# Tuning a helical minibinder against an FCD domain

The target is an FCD domain-containing protein from Gammaproteobacteria, and the sequence used here may be just one domain of it. The binder is a 66-residue miniprotein with two helices.

Target: GEVAFAAVRVDELLLARANMEAMLVSLAIARGGDEWEADVLAKAHLLSKLEACDASEKMLDEWDLRHQAFHTAIVAGCGSYYLLQMRERLFDLAARYRFIWLRRT

Starting binder: MTKKERKEIRRKRLAKEAEALYAALMLEIFAQKAKNPNDPLGSIAISKKYDKKFLKLVLDYAKMTR

In silico complex, binder last:
Amino acid sequence: GEVAFAAVRVDELLLARANMEAMLVSLAIARGGDEWEADVLAKAHLLSKLEACDASEKMLDEWDLRHQAFHTAIVAGCGSYYLLQMRERLFDLAARYRFIWLRRT
Amino acid sequence: MTKKERKEIRRKRLAKEAEALYAALMLEIFAQKAKNPNDPLGSIAISKKYDKKFLKLVLDYAKMTR
């Protein structure tokens, strides 16, 4: 039914995100420089200082923000404005489907 | 083979390793969510494991470019 159809669409979207992200990480490693490296390490440091041991919404939200900042810093080295824009669109769509999915389950 | 060419081969190898690592992460996340769809601490634990691996790749890159 509708839930099964929505679940298939979410899986396709997550697969597209995974493939895009893997390509972007590969490109970032291939193209990175000193400033890219420094930014990744800074974000990794900030993430490492946060222990999300309890499941409070505040801690999960903060962890998610720092975790997203870390992975965004990594892919930022890919050197392509348009690929980064496409990535942001896929992340935007995934966030919208996750919100709809959680409300139904 | 020049020093520059050896660095480029190693950089390409690191890039392919990063690609494979992200694929592995997504497979673990999908499996975990299929088993326990409402377990954010479990998803965070998997993510933490792979975040360490991605950081190591960046550090390996840094060693290579020196």
């Amino acid at each position: 039914g509708e839930v099964a159809f929505a679940a298939v669409r979410v899986d396709e979207l997550l697969l597209a995100r995974a493939n895009m992200e893997a390509m972007l990480v590969s490109l970032a490693i291939a193209r990175g420089g000193d400033e890219w490296e420094a930014d990744v390490l800074a974000k990794a440091h900030l993430l490492s200082k946060l222990e999300a041991c309890d499941a409070s919404e505040k801690m999960l939200d903060e962890w998610d923000l720092r975790h997203q900042a870390f992975h965004t810093a990594i892919v930022a080295g890919c050197g392509s404005y348009y690929l980064l824009q496409m990535r942001e669109r896929l992340f935007d769509l995934a966030a919208r489907y996750r919100f709809i999915w959680l409300r139904r389950t | 083979m020049t020093k520059k060419e050896r660095k480029e081969i190693r950089r390409k190898r690191l890039a392919k390793e990063a690609e494979a690592l992200y694929a592995a992460l997504m497979l673990e996340i999908f499996a975990q969510k299929a088993k326990n769809p409402n377990d954010p601490l479990g998803s965070i634990a998997i993510s933490k494991k792979y975040d360490k691996k991605f950081l190591k790749l960046v550090l390996d890159y840094a060693k290579m470019t020196r």

The site is mostly helical. The binder's first helix lies along the target from Leu14 to Ala30. Its second helix runs past target Trp36, Val40, Ala44, Trp63, His67, Phe70 and His71, and reaches a loop around target Ala55.

All structures and outcomes here are model predictions, with no experimental testing behind them. Each round makes one substitution in the reference, meaning the best design so far, and is compared with it.

## Round 1: Ala62Met

Q: Binder Ala62, late in the second helix, rests against target Glu37. What happens with methionine here?

A: The substitution is predicted to be strongly deleterious, and Ala62 stays. The model cannot place the variant with confidence, so there are no contacts to interpret. A long side chain may simply lack room.

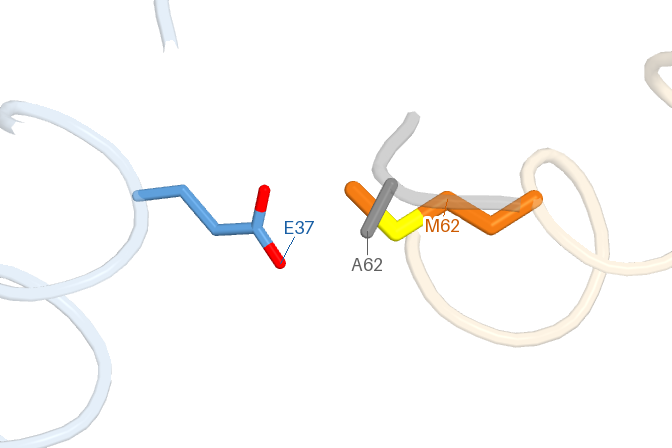
Ala62Met overlaid on the reference pose near target Glu37, with the old side chain gray, the new one orange and target residues blue. The close-ups each come from a single predicted structure, whose polar contacts are dashed; the discussion ignores those that don't recur across predictions.

## Round 2: Leu55Val

Q: Binder Leu55, in the second helix, lies against target Ala44. How does the shorter valine compare?

A: It scores below the reference and is dropped. No reliable pose emerges. Valine branches at the beta carbon, right beside the backbone, which may suit both the helix and this contact less well.

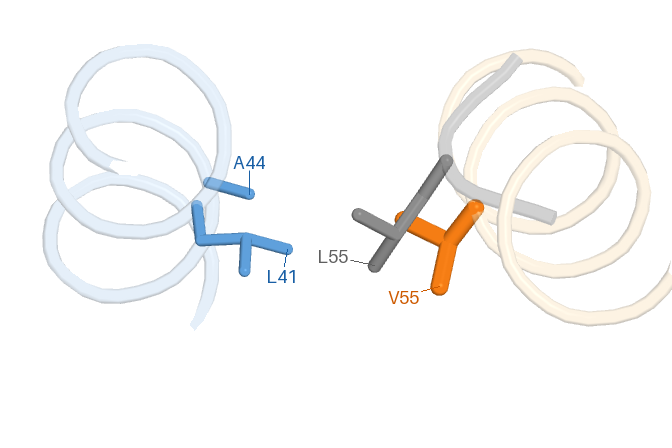
Leu55Val overlaid on the reference pose, with target Leu41 and Ala44.

## Round 3: Leu41His

Q: Near the start of the second helix, binder Leu41 touches Ala55 in a target loop. What does histidine do?

A: By the model, this variant is less likely to bind, so leucine remains. His41 finds no consistent partner. Contacts shuffle elsewhere too, with binder Pro40 leaving target Leu60. A polar ring is probably a poor stand-in for leucine's nonpolar surface.

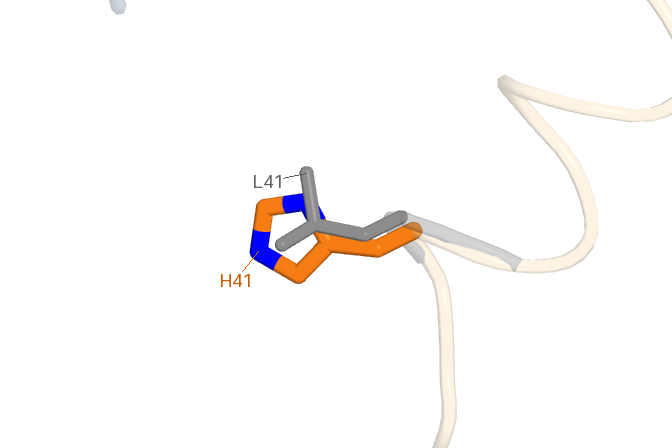
Leu41His, with the old binder overlaid on the new pose and no target residue near enough to draw.

## Round 4: Ile44Tyr

Q: Binder Ile44, about a turn further along, sits against target Trp63. How does tyrosine fare?

A: The change is computed to be unfavorable and is not kept. Tyr44 still meets target Trp63 and also reaches Cys53 and Leu60, but binder Pro40 loses target Leu60 and binder Phe30 trades target Leu14 for Asp11. The bulky ring may disturb its neighbors' fit, so a wider reach need not help.

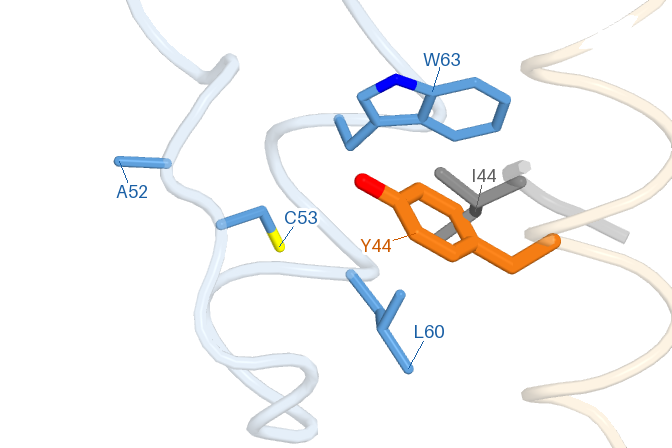
Ile44Tyr with target Ala52, Cys53, Leu60 and Trp63.

## Round 5: Phe54Met

Q: Binder Phe54, midway along the second helix, presses against target His71. What follows from swapping its ring for methionine?

A: This is predicted to be beneficial, and the Met54 design becomes the reference. Methionine itself only grazes target Val25 and Ile74. However, binder Met26 now reaches target Leu14, and binder Leu55 gains target Phe70. The benefit may be indirect, with a slimmer, flexible side chain letting both helices settle.

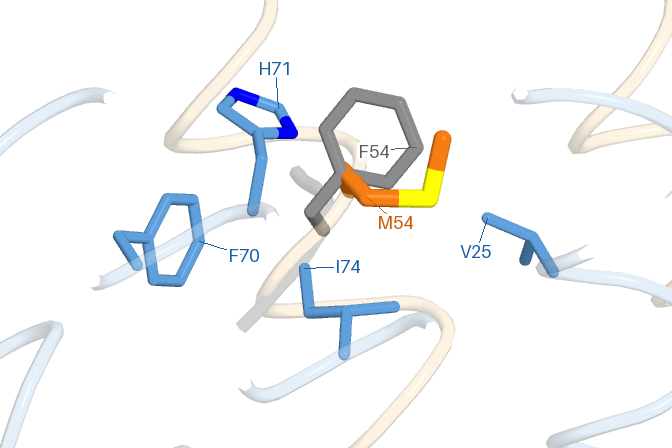
Phe54Met with target Val25, Phe70, His71 and Ile74.

## Round 6: Tyr61Leu

Q: In the new reference, binder Tyr61 on the second helix hydrogen-bonds to the backbone of target Ile29 and nestles against Ile29 and Trp36. What is the effect of leucine?

A: The variant scores below the reference, and tyrosine is retained. Leu61 still touches target Ile29 but loses Trp36 and has no hydroxyl for the hydrogen bond. Either loss could account for the result.

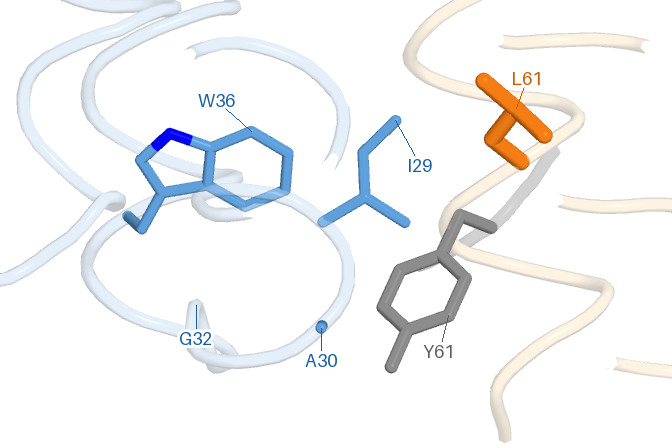
Tyr61Leu with target Ile29, Ala30, Gly32 and Trp36.

## Round 7: Leu55Val

Q: With Met54 beside it, binder Leu55 contacts both Ala44 and Phe70 of the target. How does valine do in this setting?

A: It is computed to be highly unfavorable and is set aside. Val55 keeps target Phe70 but exchanges Ala44 for Leu47, and the binder shifts position. Binder Lys7 gains a salt bridge to target Asp34, while binder Tyr22, Met26 and Pro40 each lose packing. Leucine's shape may help hold the whole binder in register.

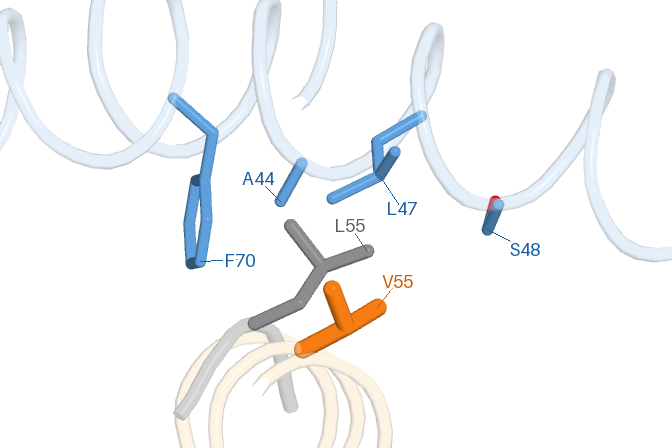
Leu55Val, with the old binder overlaid on the new pose, beside target Ala44, Leu47, Ser48 and Phe70.

## Round 8: Leu41Arg

Q: Binder Leu41 now lies against target Cys53 and Asp54. What does a positively charged arginine do here?

A: The model rates it less likely to bind, and the reference stands. Arg41 touches target Ala55 and forms no salt bridge with Asp54. Its charge apparently brings nothing to offset the loss of leucine's packing.

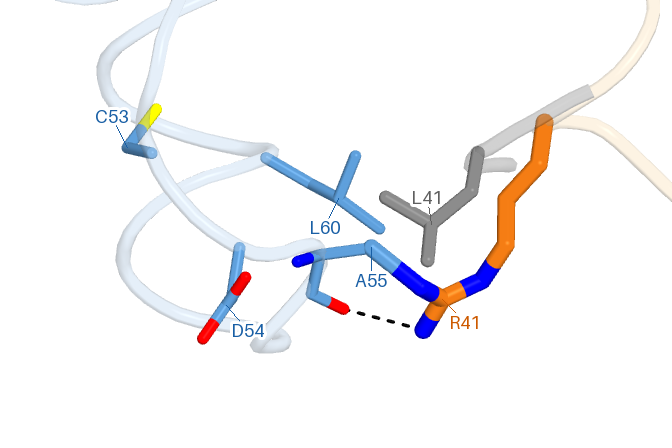
Leu41Arg with target Cys53, Asp54, Ala55 and Leu60.

## Round 9: Leu41Ser

Q: What if the same binder Leu41, against target Cys53 and Asp54, becomes a small serine?

A: Serine is predicted to be deleterious and is discarded. It makes no lasting contact with the target, and binder Pro40 loses target Leu60. Polar replacements of very different sizes have all fallen short here, which suggests that leucine's hydrophobic character matters.

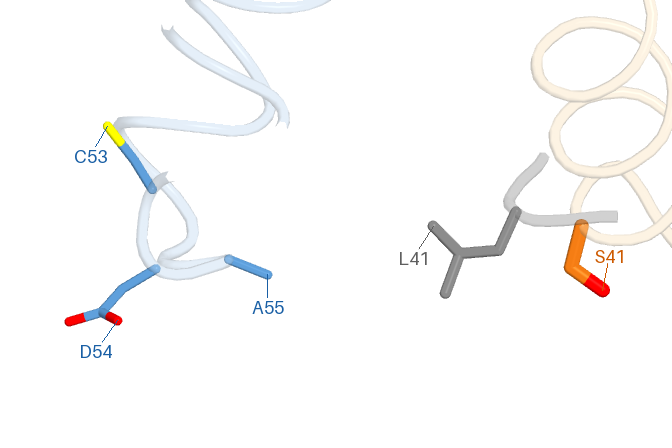
Leu41Ser with target Cys53, Asp54 and Ala55.

## Round 10: Val58Leu

Q: Binder Val58, on the second helix, sits among target Trp36, Val40 and Ile74. How does leucine fare in this hydrophobic patch?

A: It scores far below the reference, so Val58 stays. The predicted pose is too uncertain to read. Leucine branches further from the backbone than valine, and that may put bulk where the patch has no space.

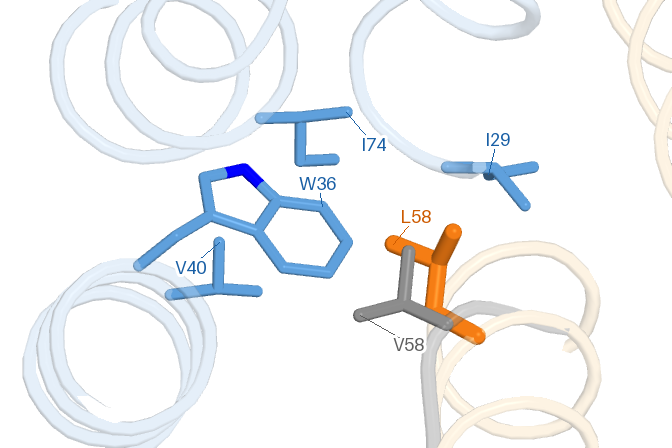
Val58Leu with target Ile29, Trp36, Val40 and Ile74.

## Round 11: Leu55Ile

Q: Binder Leu55 spans target Ala44 and Phe70. What happens with its isomer, isoleucine?

A: The prediction is strongly deleterious, and leucine is kept. The model finds no dependable placement. Isoleucine matches leucine in size but shares valine's beta branch, so shape is the likelier problem for both replacements.

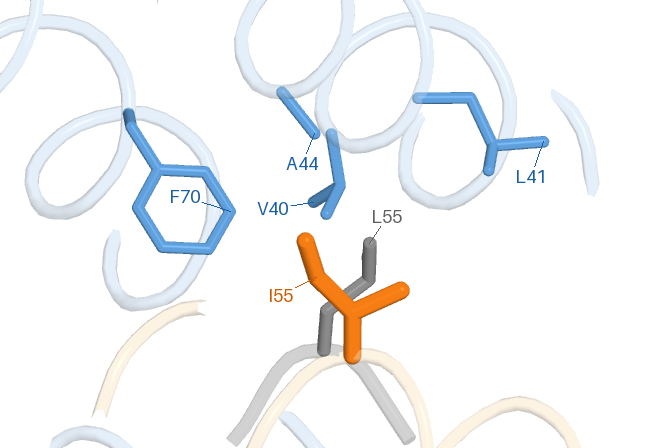
Leu55Ile overlaid on the reference pose, with target Val40, Leu41, Ala44 and Phe70.

## Round 12: Ala62Leu

Q: Binder Ala62 still faces target Glu37. How does leucine compare?

A: By the model, the variant is much less likely to bind, and it is not carried forward. Its pose is unresolved. Together with the methionine result, this suggests a tight spot that cannot take a large nonpolar side chain.

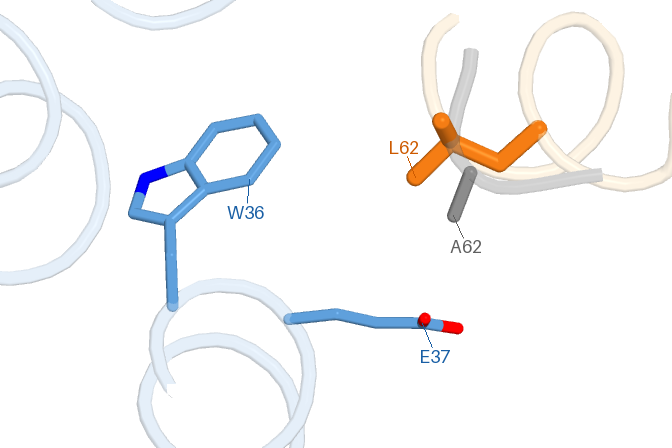
Ala62Leu overlaid on the reference pose, with target Trp36 and Glu37.

## Round 13: Leu59Ile

Q: Binder Leu59, on the second helix, leans on target Leu41. What does isoleucine do at this position?

A: It is predicted to be neutral, leaving the reference unchanged. Ile59 keeps target Leu41 and also touches Glu37. This contact seems less particular about branching than the one at binder position 55.

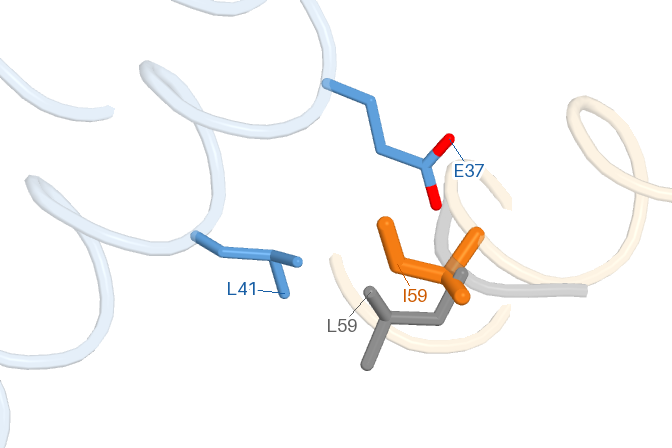
Leu59Ile with target Glu37 and Leu41.

## Round 14: Val58Ile

Q: Binder Val58 contacts target Trp36, Val40 and Ile74. What is the effect of extending it to isoleucine?

A: The variant scores about level with the reference, which keeps its valine. Ile58 holds target Trp36 and Ile74 but not Val40, and binder Tyr22 loses target Ala18. Since isoleucine is tolerated and leucine is not, this patch probably prefers beta branching.

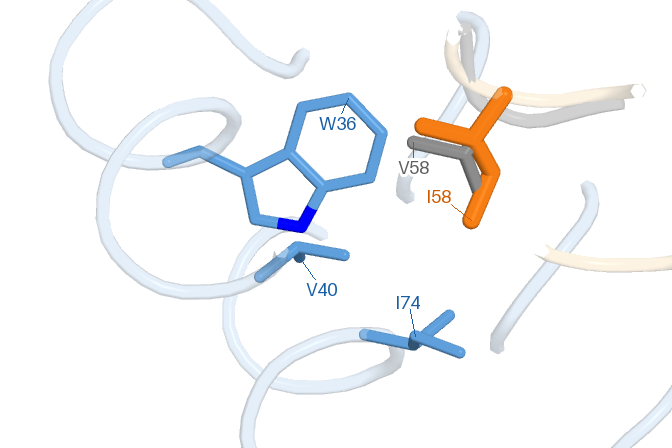
Val58Ile with target Trp36, Val40 and Ile74.

## Round 15: Glu19Met

Q: On the first helix, binder Glu19 lies against target Ala22. What happens when it becomes methionine?

A: The substitution is computed to be favorable and joins Met54 in the reference. Met19 keeps target Ala22 and extends to target Ala18 and Asn19. A long, uncharged side chain likely covers this alanine-rich surface better than a carboxylate with no charged partner.

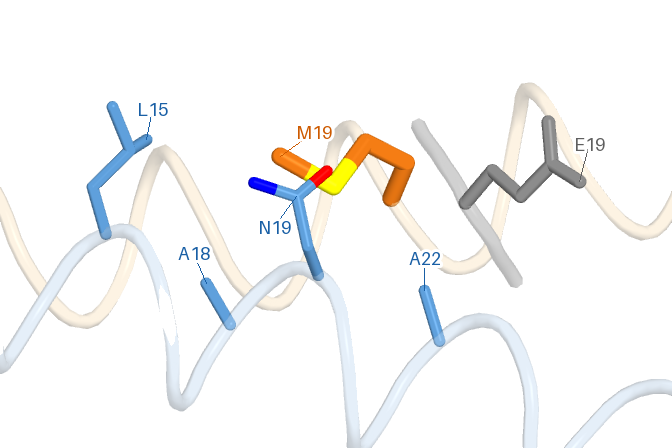
Glu19Met with target Leu15, Ala18, Asn19 and Ala22.

## Round 16: Ala15Leu

Q: A turn earlier on the first helix, binder Ala15 only brushes target Ser26. How does leucine fare?

A: It scores above the reference and is adopted. Leu15 sits properly against target Ser26, probably filling space that alanine leaves open while still suiting a helix.

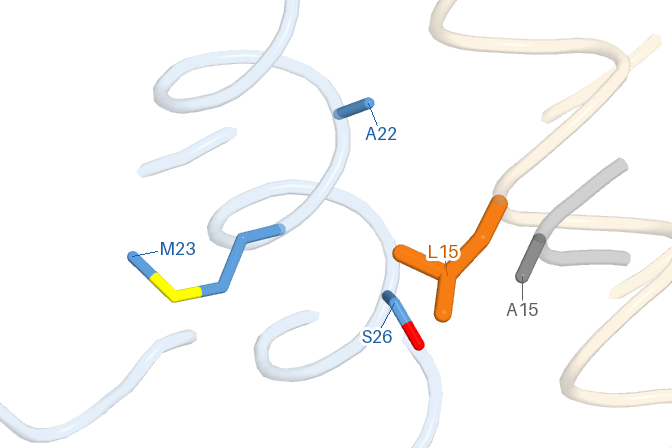
Ala15Leu with target Ala22, Met23 and Ser26.

## The resulting design

The best design combines Phe54Met, Glu19Met and Ala15Leu. It scores far above the starting binder, and the model is confident in its interface.

Final binder: MTKKERKEIRRKRLLKEAMALYAALMLEIFAQKAKNPNDPLGSIAISKKYDKKMLKLVLDYAKMTR

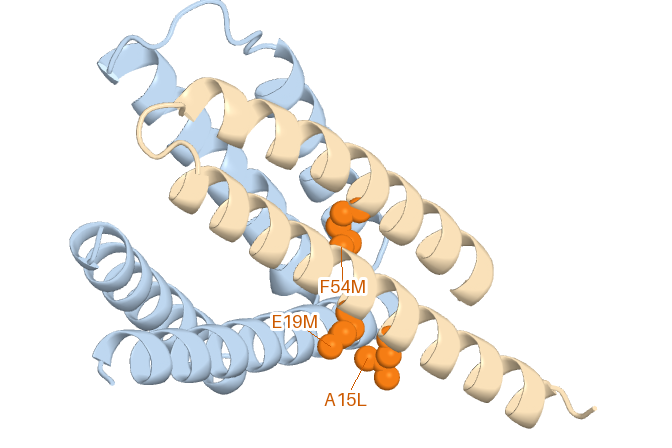
The whole final complex, with the target pale blue, the binder pale orange and side chains that differ from the start as orange spheres.

## What this target wants from a binder

On the binder's first helix, the predictions favor sizeable nonpolar side chains: Leu15 against target Ser26, and Met19 against target Ala18 and Asn19. Binder Tyr22, Met26 and Phe30 extend that packing, though they are never varied.

On the second helix, the predictions favor particular shapes. Binder position 55 prefers leucine against target Ala44 and Phe70, position 58 takes valine or isoleucine against target Trp36 and Ile74, and position 59 accepts leucine or isoleucine. Methionine is preferred to phenylalanine at 54, despite making no firm contact in the final model. Binder Leu41, Ile44, Tyr61 and Ala62 each score above the alternatives tried.

Polar contacts complete the modelled interface, although no round tests them. Binder Asp51 hydrogen-bonds to target His67 and His71, binder Lys48 pairs with target Glu51, and binder Arg66 forms salt bridges with target Asp34 and Glu37.

In the binder, the predictions argue against polar or charged residues at 41, tyrosine at 44, beta branching at 55, leucine at 58 or 61, and large nonpolar side chains at 62.